Scientist: The target is a Nudix hydrolase domain-containing protein from Bacillales: MQGIYFINEQIHINGLSLDESSVFQQAALKEYMEERGITPVKLNPYQLHQHYTIPHALLYDLRLHKRQVDCLMMYSNESIEDFATTYPARWLILKSYFDRIMTAV

The starting binder is an antibody Fv: VH: QITLKESGPTLVKPTQTLTLTCTFSGFSVDEINTLVSWIRQPPGKALEWLALITYDDEKLNNPSLKSRLTVTKDTSKNQVVLTMTNMDPVDTATYYCARSYNEISFAYWGQGTLVTVSS VL: DIQMTQSPSSLSTSVGDRVTITCRASQGVISGVAWYQQKPGKAPKLLIYEASNLQSGVASRFSGSGSGTDFTFTISSLQPEDVATYFCQQDLYVPFTFGQGTKLEIK

A model of the two together, with the target as the first chain:
């Protein structure tokens, strides 16, 4: 099973600071993927991390490669809520590139 | 061959409810990554997007019409249905259904049906 | 709602000429713009999506460019069959909104 994982650097998961929240999300998702045998996918070879942090950039790369991926992973629905609310049409298209949307919690 | 066909009344009185049906041929309305929209065009005016429904039953509506619109999907009949309440003469338009795939852009259109609202 | 303002409202030119139509969004839409062709009595036909992507089966003389608020649609060499109304649409924000159209004619 191959997946893309998304870290929201602009939210305070569990009341943590932004930096602590980002580190926490990364650790939780790496453990989640390990437990389930999920292999992370990197669409853009010049990306600094194996994960995405900007939903528009993820969508751009998905469209460019025209690639269906098994799952999109995030810590919780809070990770994507601002994007989904602000750009509901783009969220619909983004979801269509994945067989499943999965959360660690 | 993919086709879309709009069906329903061509004349509706003010205050009545309009029900339009879009019937798909050549693919299933539940096919992954399919979005179906309703769009209207008043005579001599710009197109106006009304609503959409996705293969997995998510919906978006034009906010200015949200209280008047319902869009539903009937998988067994391979149809999408638009219901629009409290019709008014300003709602006179050609109504289209359209299909998108992996995009919002409308790649496939029905031929449209003219709906006239008058007393 | 995002207004899409097209220019010009009509255009008359010769076969083989380069045609340029512009569309301005009332606020930034990134690259979320599509271009359609509509002939009288017919449903619209998608030509360009996401500002610059040519739809499958569409002739290569059609192109699009732009980002943010300013978008351009071009026919590199006008053909007789290109007589139609052309319009843009933004699809970043709900509701999706259309320009009023540009009527293209041949002299």
């Amino acid at each position: 099973m191959q997946g893309i994982y998304f870290i929201n650097e602009q939210i305070h998961i569990n009341g943590l600071s932004l930096d602590e929240s980002s580190v926490f999300q990364q650790a939780a998702l790496k453990e989640y993927m390990e437990e389930r045998g999920i292999t992370p996918v990197k669409l853009n070879p010049y990306q600094l991390h194996q994960h995405y942090t900007i939903p528009h950039a993820l969508l751009y790369d998905l469209r460019l490669h025209k690639r269906q991926v098994d799952c999109l992973m995030m810590y919780s629905n809070e990770s994507i809520e601002d994007f989904a609310t602000t750009y509901p049409a783009r969220w619909l298209i983004l979801k269509s590139y994945f067989d499943r949307i999965m959360t660690a919690v | 061959q993919i086709t879309l066909k709009e069906s329903g009344p061509t004349l509706v009185k003010p205050t009545q409810t309009l029900t339009l049906t879009c019937t798909f041929s050549g693919f299933s309305v539940d096919e992954i990554n399919t979005l179906v929209s309703w769009i209207r065009q008043p005579p001599g005016k710009a197109l106006e997007w009304l609503a959409l429904i996705t293969y997995d039953d998510e919906k978006l509506n034009n906010p200015s019409l949200k209280s008047r619109l319902t869009v539903t999907k009937d998988t067994s009949k391979n149809q999408v249905v638009l219901t629009m309440t409290n019709m008014d003469p300003v709602d006179t338009a050609t109504y289209y259904c359209a299909r998108s795939y992996n995009e919002i852009s409308f790649a496939y259109w029905g031929q449209g049906t003219l709906v006239t609202v008058s007393s | 709602d995002i207004q899409m303002t097209q220019s010009p409202s009509s255009l008359s030119t010769s076969v083989g000429d380069r045609v340029t139509i512009t569309c301005r969004a009332s606020q930034g839409v990134i690259s979320g713009v599509a271009w359609y062709q509509q002939k009288p009595g017919k449903a619209p036909k998608l030509l360009i999506y996401e500002a610059s992507n040519l739809q499958s089966g569409v002739a290569s003389r059609f192109s699009g460019s732009g980002s943010g608020t300013d978008f351009t649609f071009t026919i590199s060499s006008l053909q007789p069959e290109d007589v139609a109304t052309y319009f843009c649409q933004q699809d970043l924000y709900v509701p999706f909104t259309f320009g009023q159209g540009t009527k293209l004619e041949i002299k």

Where do they meet?

Colleague: At a mostly helical site. Numbering each chain sequentially, target Tyr87, Pro88, Ala89, Leu92 and Ile93 offer a largely nonpolar surface to both VH and VL. Target Arg63, Arg90 and Lys95 pair with acidic antibody residues. All structures and binding effects here are computed, not measured.

Scientist: What does VH leucine 60 to tryptophan do to binding?

Colleague: It weakens predicted binding, so the starting design remains the baseline. In CDR-H2, leucine rests against target Pro88, Ala89 and Leu92, whereas tryptophan keeps only Pro88. Other contacts come and go, suggesting that the bulky ring shifts the fit.

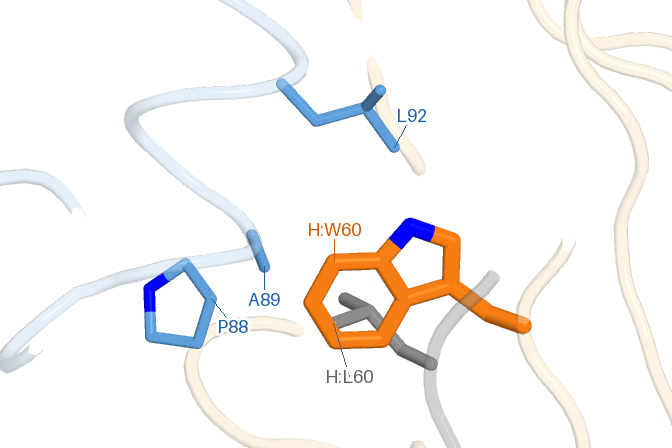
VH leucine 60 to tryptophan, with the old side chain gray, the new one orange, and target Pro88, Ala89 and Leu92 blue. Dashes in these pictures mark polar contacts in a single prediction; the text goes by what most predictions agree on, which may be fewer bonds.

Scientist: Would VH glutamate 103 to serine, together with VL isoleucine 30 to histidine, change binding from the baseline?

Colleague: Yes, predicted binding is far weaker. VH Glu103 in CDR-H3 forms a salt bridge with target Arg63, while VL Ile30 in CDR-L1 grazes target His56. The new design has no reliable pose. Losing the charge pair is a plausible cost, but the two effects cannot be separated.

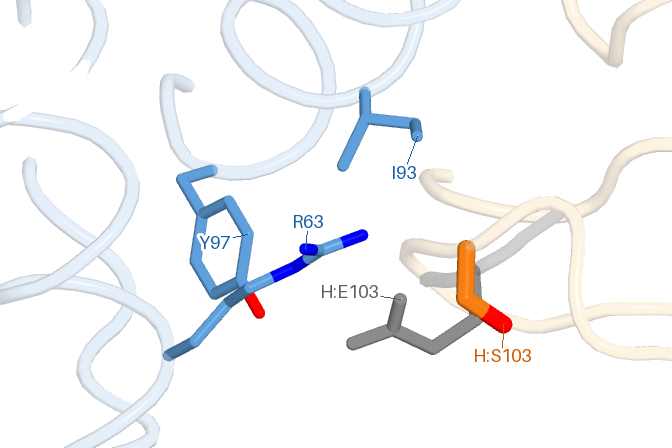
VH glutamate 103 to serine, with target Arg63, Ile93 and Tyr97.

Scientist: With VL valine 94 to leucine and VL phenylalanine 96 to valine, is the binder stronger or weaker?

Colleague: Much weaker, by prediction. In the baseline, these CDR-L3 residues cover target Pro88 and Ala89 respectively. Enlarging one while shrinking the other may spoil the shape match, although the altered antibody cannot be placed with confidence.

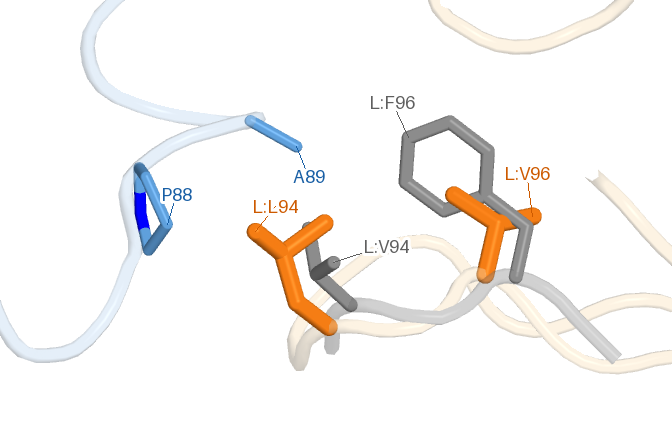
VL valine 94 to leucine and phenylalanine 96 to valine, with target Pro88 and Ala89.

Scientist: Characterise the effect of VH isoleucine 104 to methionine.

Colleague: Neutral: modelled binding is about the same, and the baseline stays. This CDR-H3 isoleucine contacts target Ala89 and Ile93. The longer, flexible methionine keeps both and also reaches target Leu92, with no evident benefit.

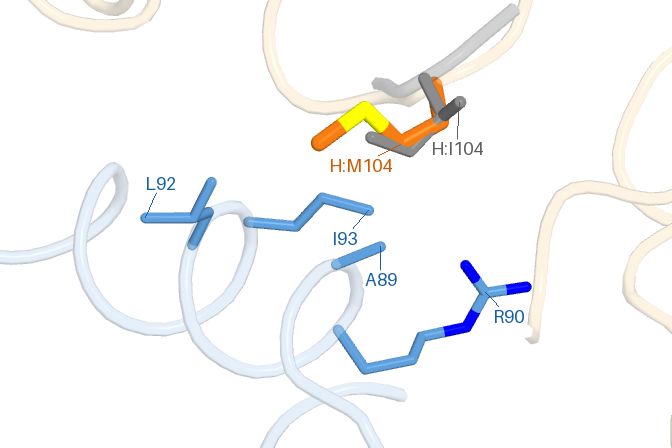
VH isoleucine 104 to methionine, with target Ala89, Arg90, Leu92 and Ile93.

Scientist: What does VH glutamate 103 to aspartate do?

Colleague: It weakens computed binding. Both acids form a salt bridge with target Arg63, so the contacts do not explain the loss. Aspartate is one carbon shorter and may reach the arginine with poorer geometry.

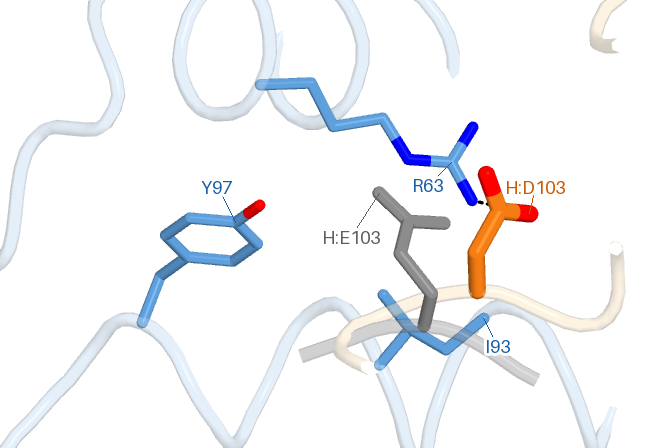
VH glutamate 103 to aspartate, with target Arg63, Ile93 and Tyr97.

Scientist: Would VH threonine 54 to valine leave the antibody binding any differently?

Colleague: No, essentially no differently in the prediction, so threonine stays. These similarly shaped side chains both lean on target Leu92 from CDR-H2. Exchanging the hydroxyl for a methyl seems to matter little.

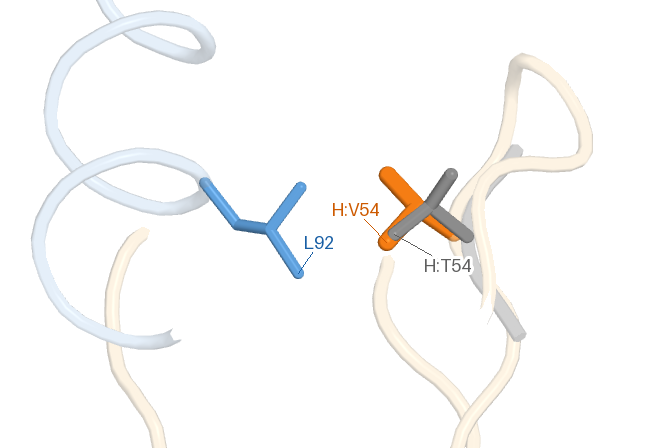
VH threonine 54 to valine, with target Leu92.

Scientist: Which better describes the design with VH asparagine 102 to leucine: stronger than the baseline, or weaker?

Colleague: A stronger predicted binder, and it becomes the baseline. The CDR-H3 asparagine only brushes target Ile93, Ser96 and Tyr97. Leucine settles against Tyr97 and hydrogen-bonds to it through its own backbone. Target Ser96 also gains a hydrogen bond with VH Asn33 and contact with VH Tyr55. A nonpolar side chain probably suits the aromatic ring and helps seat the nearby loops.

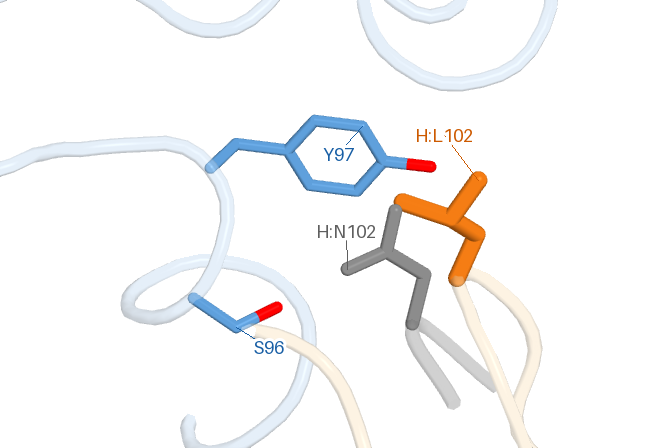
VH asparagine 102 to leucine, with target Ser96 and Tyr97.

Scientist: How would you characterise VL isoleucine 30 to serine?

Colleague: Unfavourable: predicted binding suffers. In this baseline, isoleucine lies against target His56, while serine makes no lasting contact with the target. It is probably too short to cover the histidine ring.

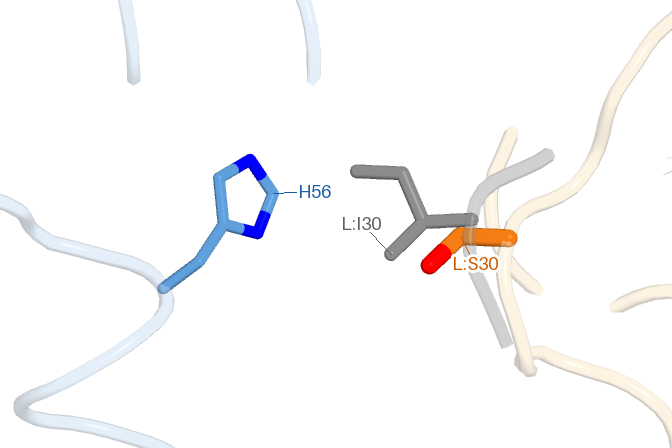
VL isoleucine 30 to serine, with target His56.

Scientist: What happens to binding with VH isoleucine 104 to valine?

Colleague: Nothing notable; computed binding holds steady, and the baseline keeps isoleucine. Valine preserves the contacts with target Ala89 and Ile93. Given the methionine result too, this position appears to tolerate nonpolar side chains of several sizes.

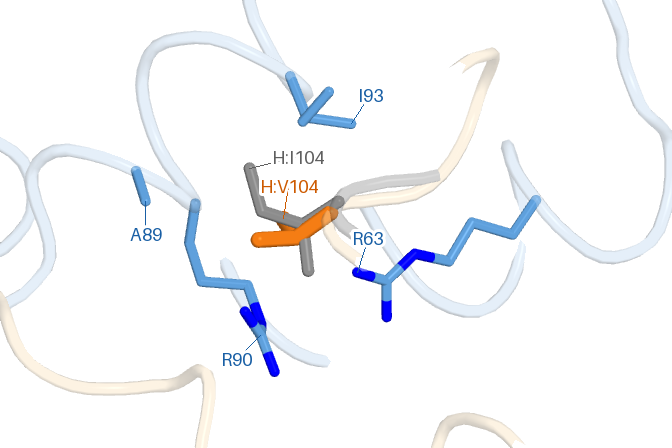
VH isoleucine 104 to valine, with target Arg63, Ala89, Arg90 and Ile93.

Scientist: Would VL leucine 92 to asparagine plus VL tyrosine 93 to threonine make a difference?

Colleague: Yes, that design is expected to bind far more weakly. Both original CDR-L3 residues press against target Tyr87, and VL Leu92 also meets target Arg90. No dependable pose emerges after the mutations. The polar replacements may strip away useful nonpolar cover, though neither can be blamed individually.

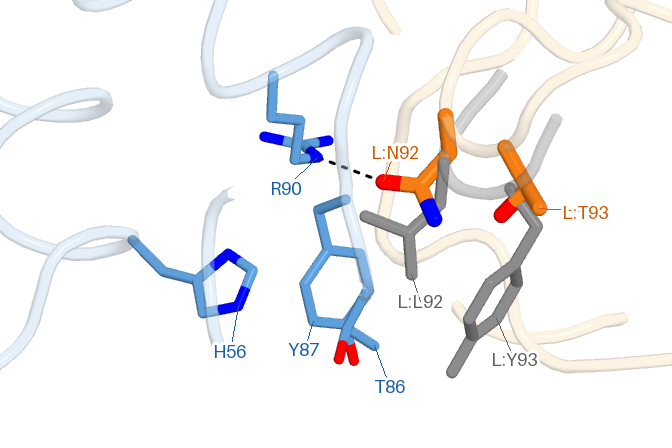
VL leucine 92 to asparagine and tyrosine 93 to threonine, with target His56, Thr86, Tyr87 and Arg90.

Scientist: Does VH leucine 60 to proline give a stronger binder or a weaker one?

Colleague: A far weaker one, as modelled. Leucine spans target Pro88, Ala89 and Leu92, but with proline the binding arrangement is uncertain. Proline has less reach and restricts the backbone, so it may both remove packing and distort CDR-H2.

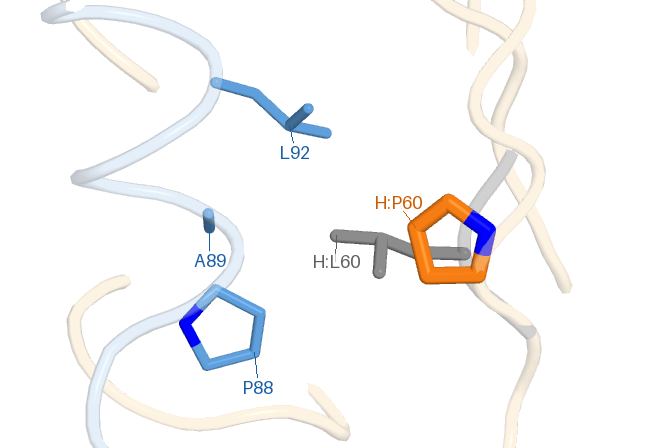
VH leucine 60 to proline, laid onto the earlier design's pose, with target Pro88, Ala89 and Leu92.

Scientist: Characterise VH threonine 54 to serine combined with VH isoleucine 104 to valine.

Colleague: Favourable: predicted binding improves, and both mutations enter the baseline. VH Ser54 now only skims target Leu92, while VH Val104 keeps target Ala89 and Ile93 and adds Arg90. Elsewhere, VH Ile32 meets target Ser96, VH Leu35 meets target Leu92, and VH Asp56 forms a salt bridge with target Lys95.

VH Val104 alone is neutral, which points to the serine or to the pairing. Unlike threonine and valine, serine is unbranched, so at VH position 54 it may let its neighbours approach more closely.

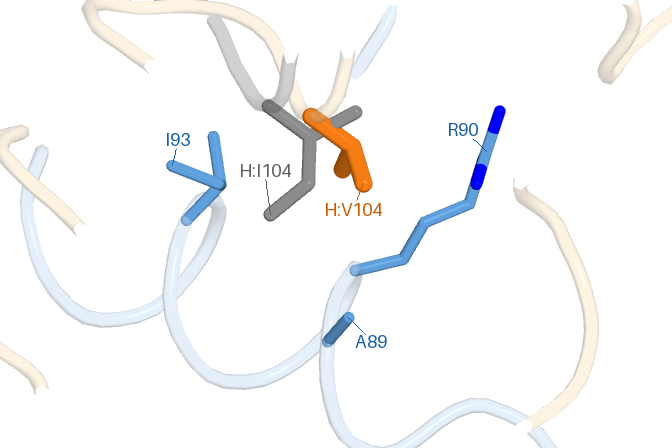
VH isoleucine 104 to valine, with target Ala89, Arg90 and Ile93.

Scientist: What does VH leucine 60 to tryptophan do alongside VL glutamate 50 to glutamine?

Colleague: It greatly weakens predicted binding. Tryptophan again keeps only target Pro88. In CDR-L2, VL Glu50 forms salt bridges with target Arg63 and Arg90, whereas neutral glutamine offers just a hydrogen bond to Arg90. VH Ile32 also loses target Ser96. Tryptophan alone is unfavourable in the starting design, and the lost charge may add to that, but glutamine has no separate test.

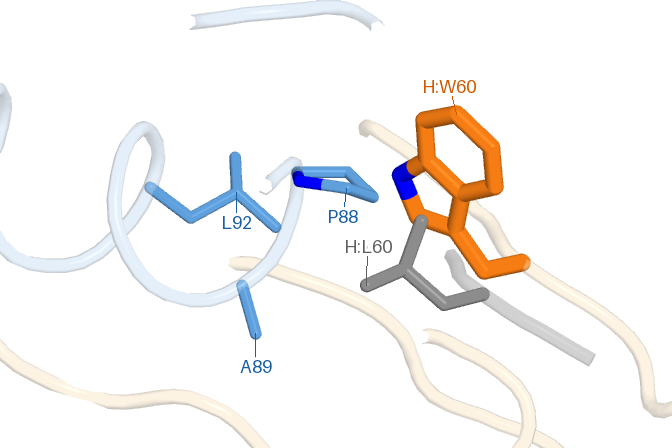
VH leucine 60 to tryptophan, with target Pro88, Ala89 and Leu92.

Scientist: Would a design with VH glutamate 58 to aspartate and VH leucine 60 to methionine bind any differently?

Colleague: Yes, much more weakly, by computation. In CDR-H2, VH Asp58 retains contact with target Leu92 and gains a salt bridge to target Lys95. VH Met60 keeps target Pro88 and Leu92 but loses Ala89. Leucine's branched shape may matter more than the added charge pair, although either mutation could be responsible.

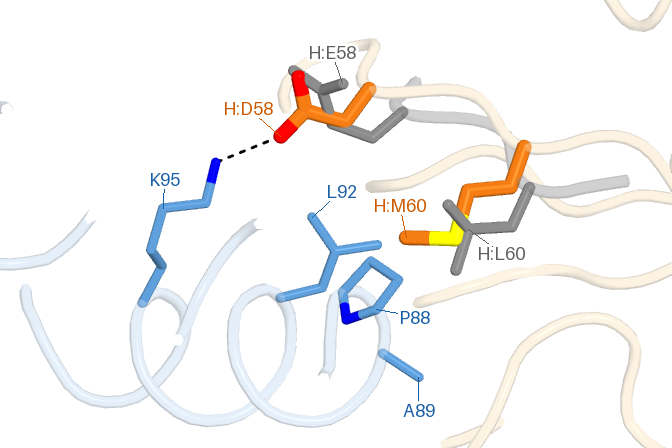
VH leucine 60 to methionine and glutamate 58 to aspartate, with target Pro88, Ala89, Leu92 and Lys95.

Scientist: Is the design with VH asparagine 33 to glycine stronger or weaker than the baseline?

Colleague: Stronger in the prediction, and it becomes the new baseline. The CDR-H1 asparagine sits against target Ser96 and hydrogen-bonds to it, including to its backbone. Glycine scarcely reaches target Ile93 and Ser96, while VL Glu50 gains packing against target Arg63. The local contacts do not explain the improvement; perhaps glycine relieves crowding or loop strain.

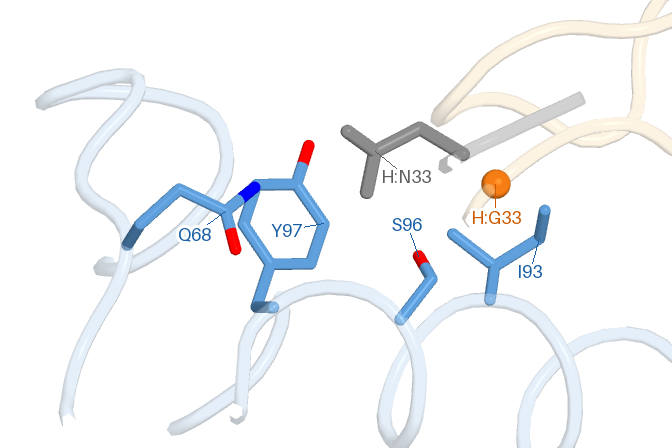
VH asparagine 33 to glycine, with target Gln68, Ile93, Ser96 and Tyr97.

Scientist: Characterise the effect of VH aspartate 56 to glutamate.

Colleague: Neutral: predicted binding is essentially unaltered, so aspartate stays. Either acid in this CDR-H2 position pairs with target Lys95. VH Glu58 also gains a salt bridge to that lysine, while VL Glu50 loses its packing against target Arg63, and these shifts may offset each other.

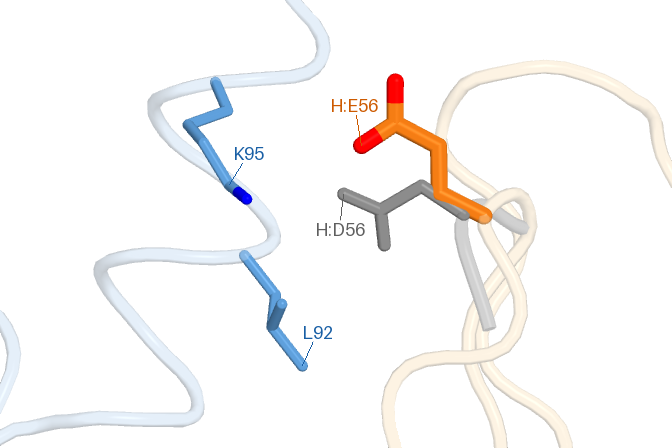
VH aspartate 56 to glutamate, with target Leu92 and Lys95.

Scientist: Which design comes out best overall?

Colleague: The one with VH asparagine 33 to glycine, threonine 54 to serine, asparagine 102 to leucine and isoleucine 104 to valine, and an unchanged VL. It is predicted to bind far better than the start, with a confidently modelled interface. Its sequence is: VH: QITLKESGPTLVKPTQTLTLTCTFSGFSVDEIGTLVSWIRQPPGKALEWLALISYDDEKLNNPSLKSRLTVTKDTSKNQVVLTMTNMDPVDTATYYCARSYLEVSFAYWGQGTLVTVSS VL: DIQMTQSPSSLSTSVGDRVTITCRASQGVISGVAWYQQKPGKAPKLLIYEASNLQSGVASRFSGSGSGTDFTFTISSLQPEDVATYFCQQDLYVPFTFGQGTKLEIK

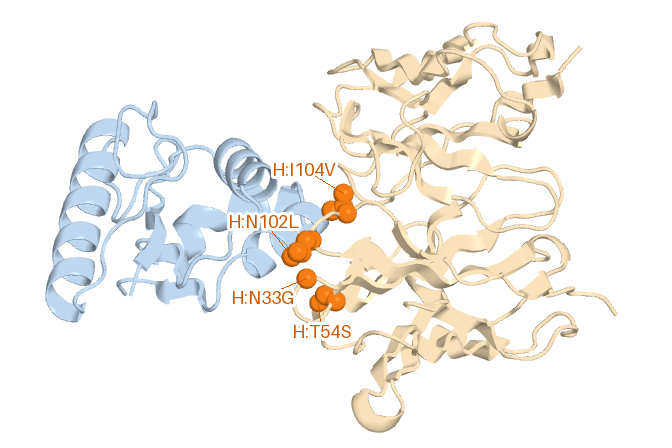
The whole final complex, with the target pale blue, the binder pale orange, and side chains that differ from the start as orange spheres.

Scientist: So what does this target want from a binder?

Colleague: The predictions favor closely fitted nonpolar contacts: VH Leu60 across target Pro88, Ala89 and Leu92, VH Leu102 against target Tyr97, and VL Ile30 against target His56. They also favor keeping VL Leu92, Tyr93, Val94 and Phe96 over the target's stretch from Tyr87 to Arg90, though that evidence comes from paired mutations.

The target's basic residues are met by acids. VH Glu103, preferred over aspartate, reaches target Arg63 and Lys66 in the best design. VL Glu50 pairs with target Arg63 and Arg90, and VL Asp91, never varied, also holds Arg90. Either acid at VH position 56 serves target Lys95.

Small residues are favored at VH positions 33 and 54, the latter alongside VH Val104, and position 104 itself accepts valine, isoleucine or methionine. The predictions argue against tryptophan or proline at VH position 60, polar replacements in the VL packing surface, and probably removing the acids that face the arginines. They also caution against judging by added contacts alone, since a design can gain a salt bridge and fare worse, or give up hydrogen bonds and fare better.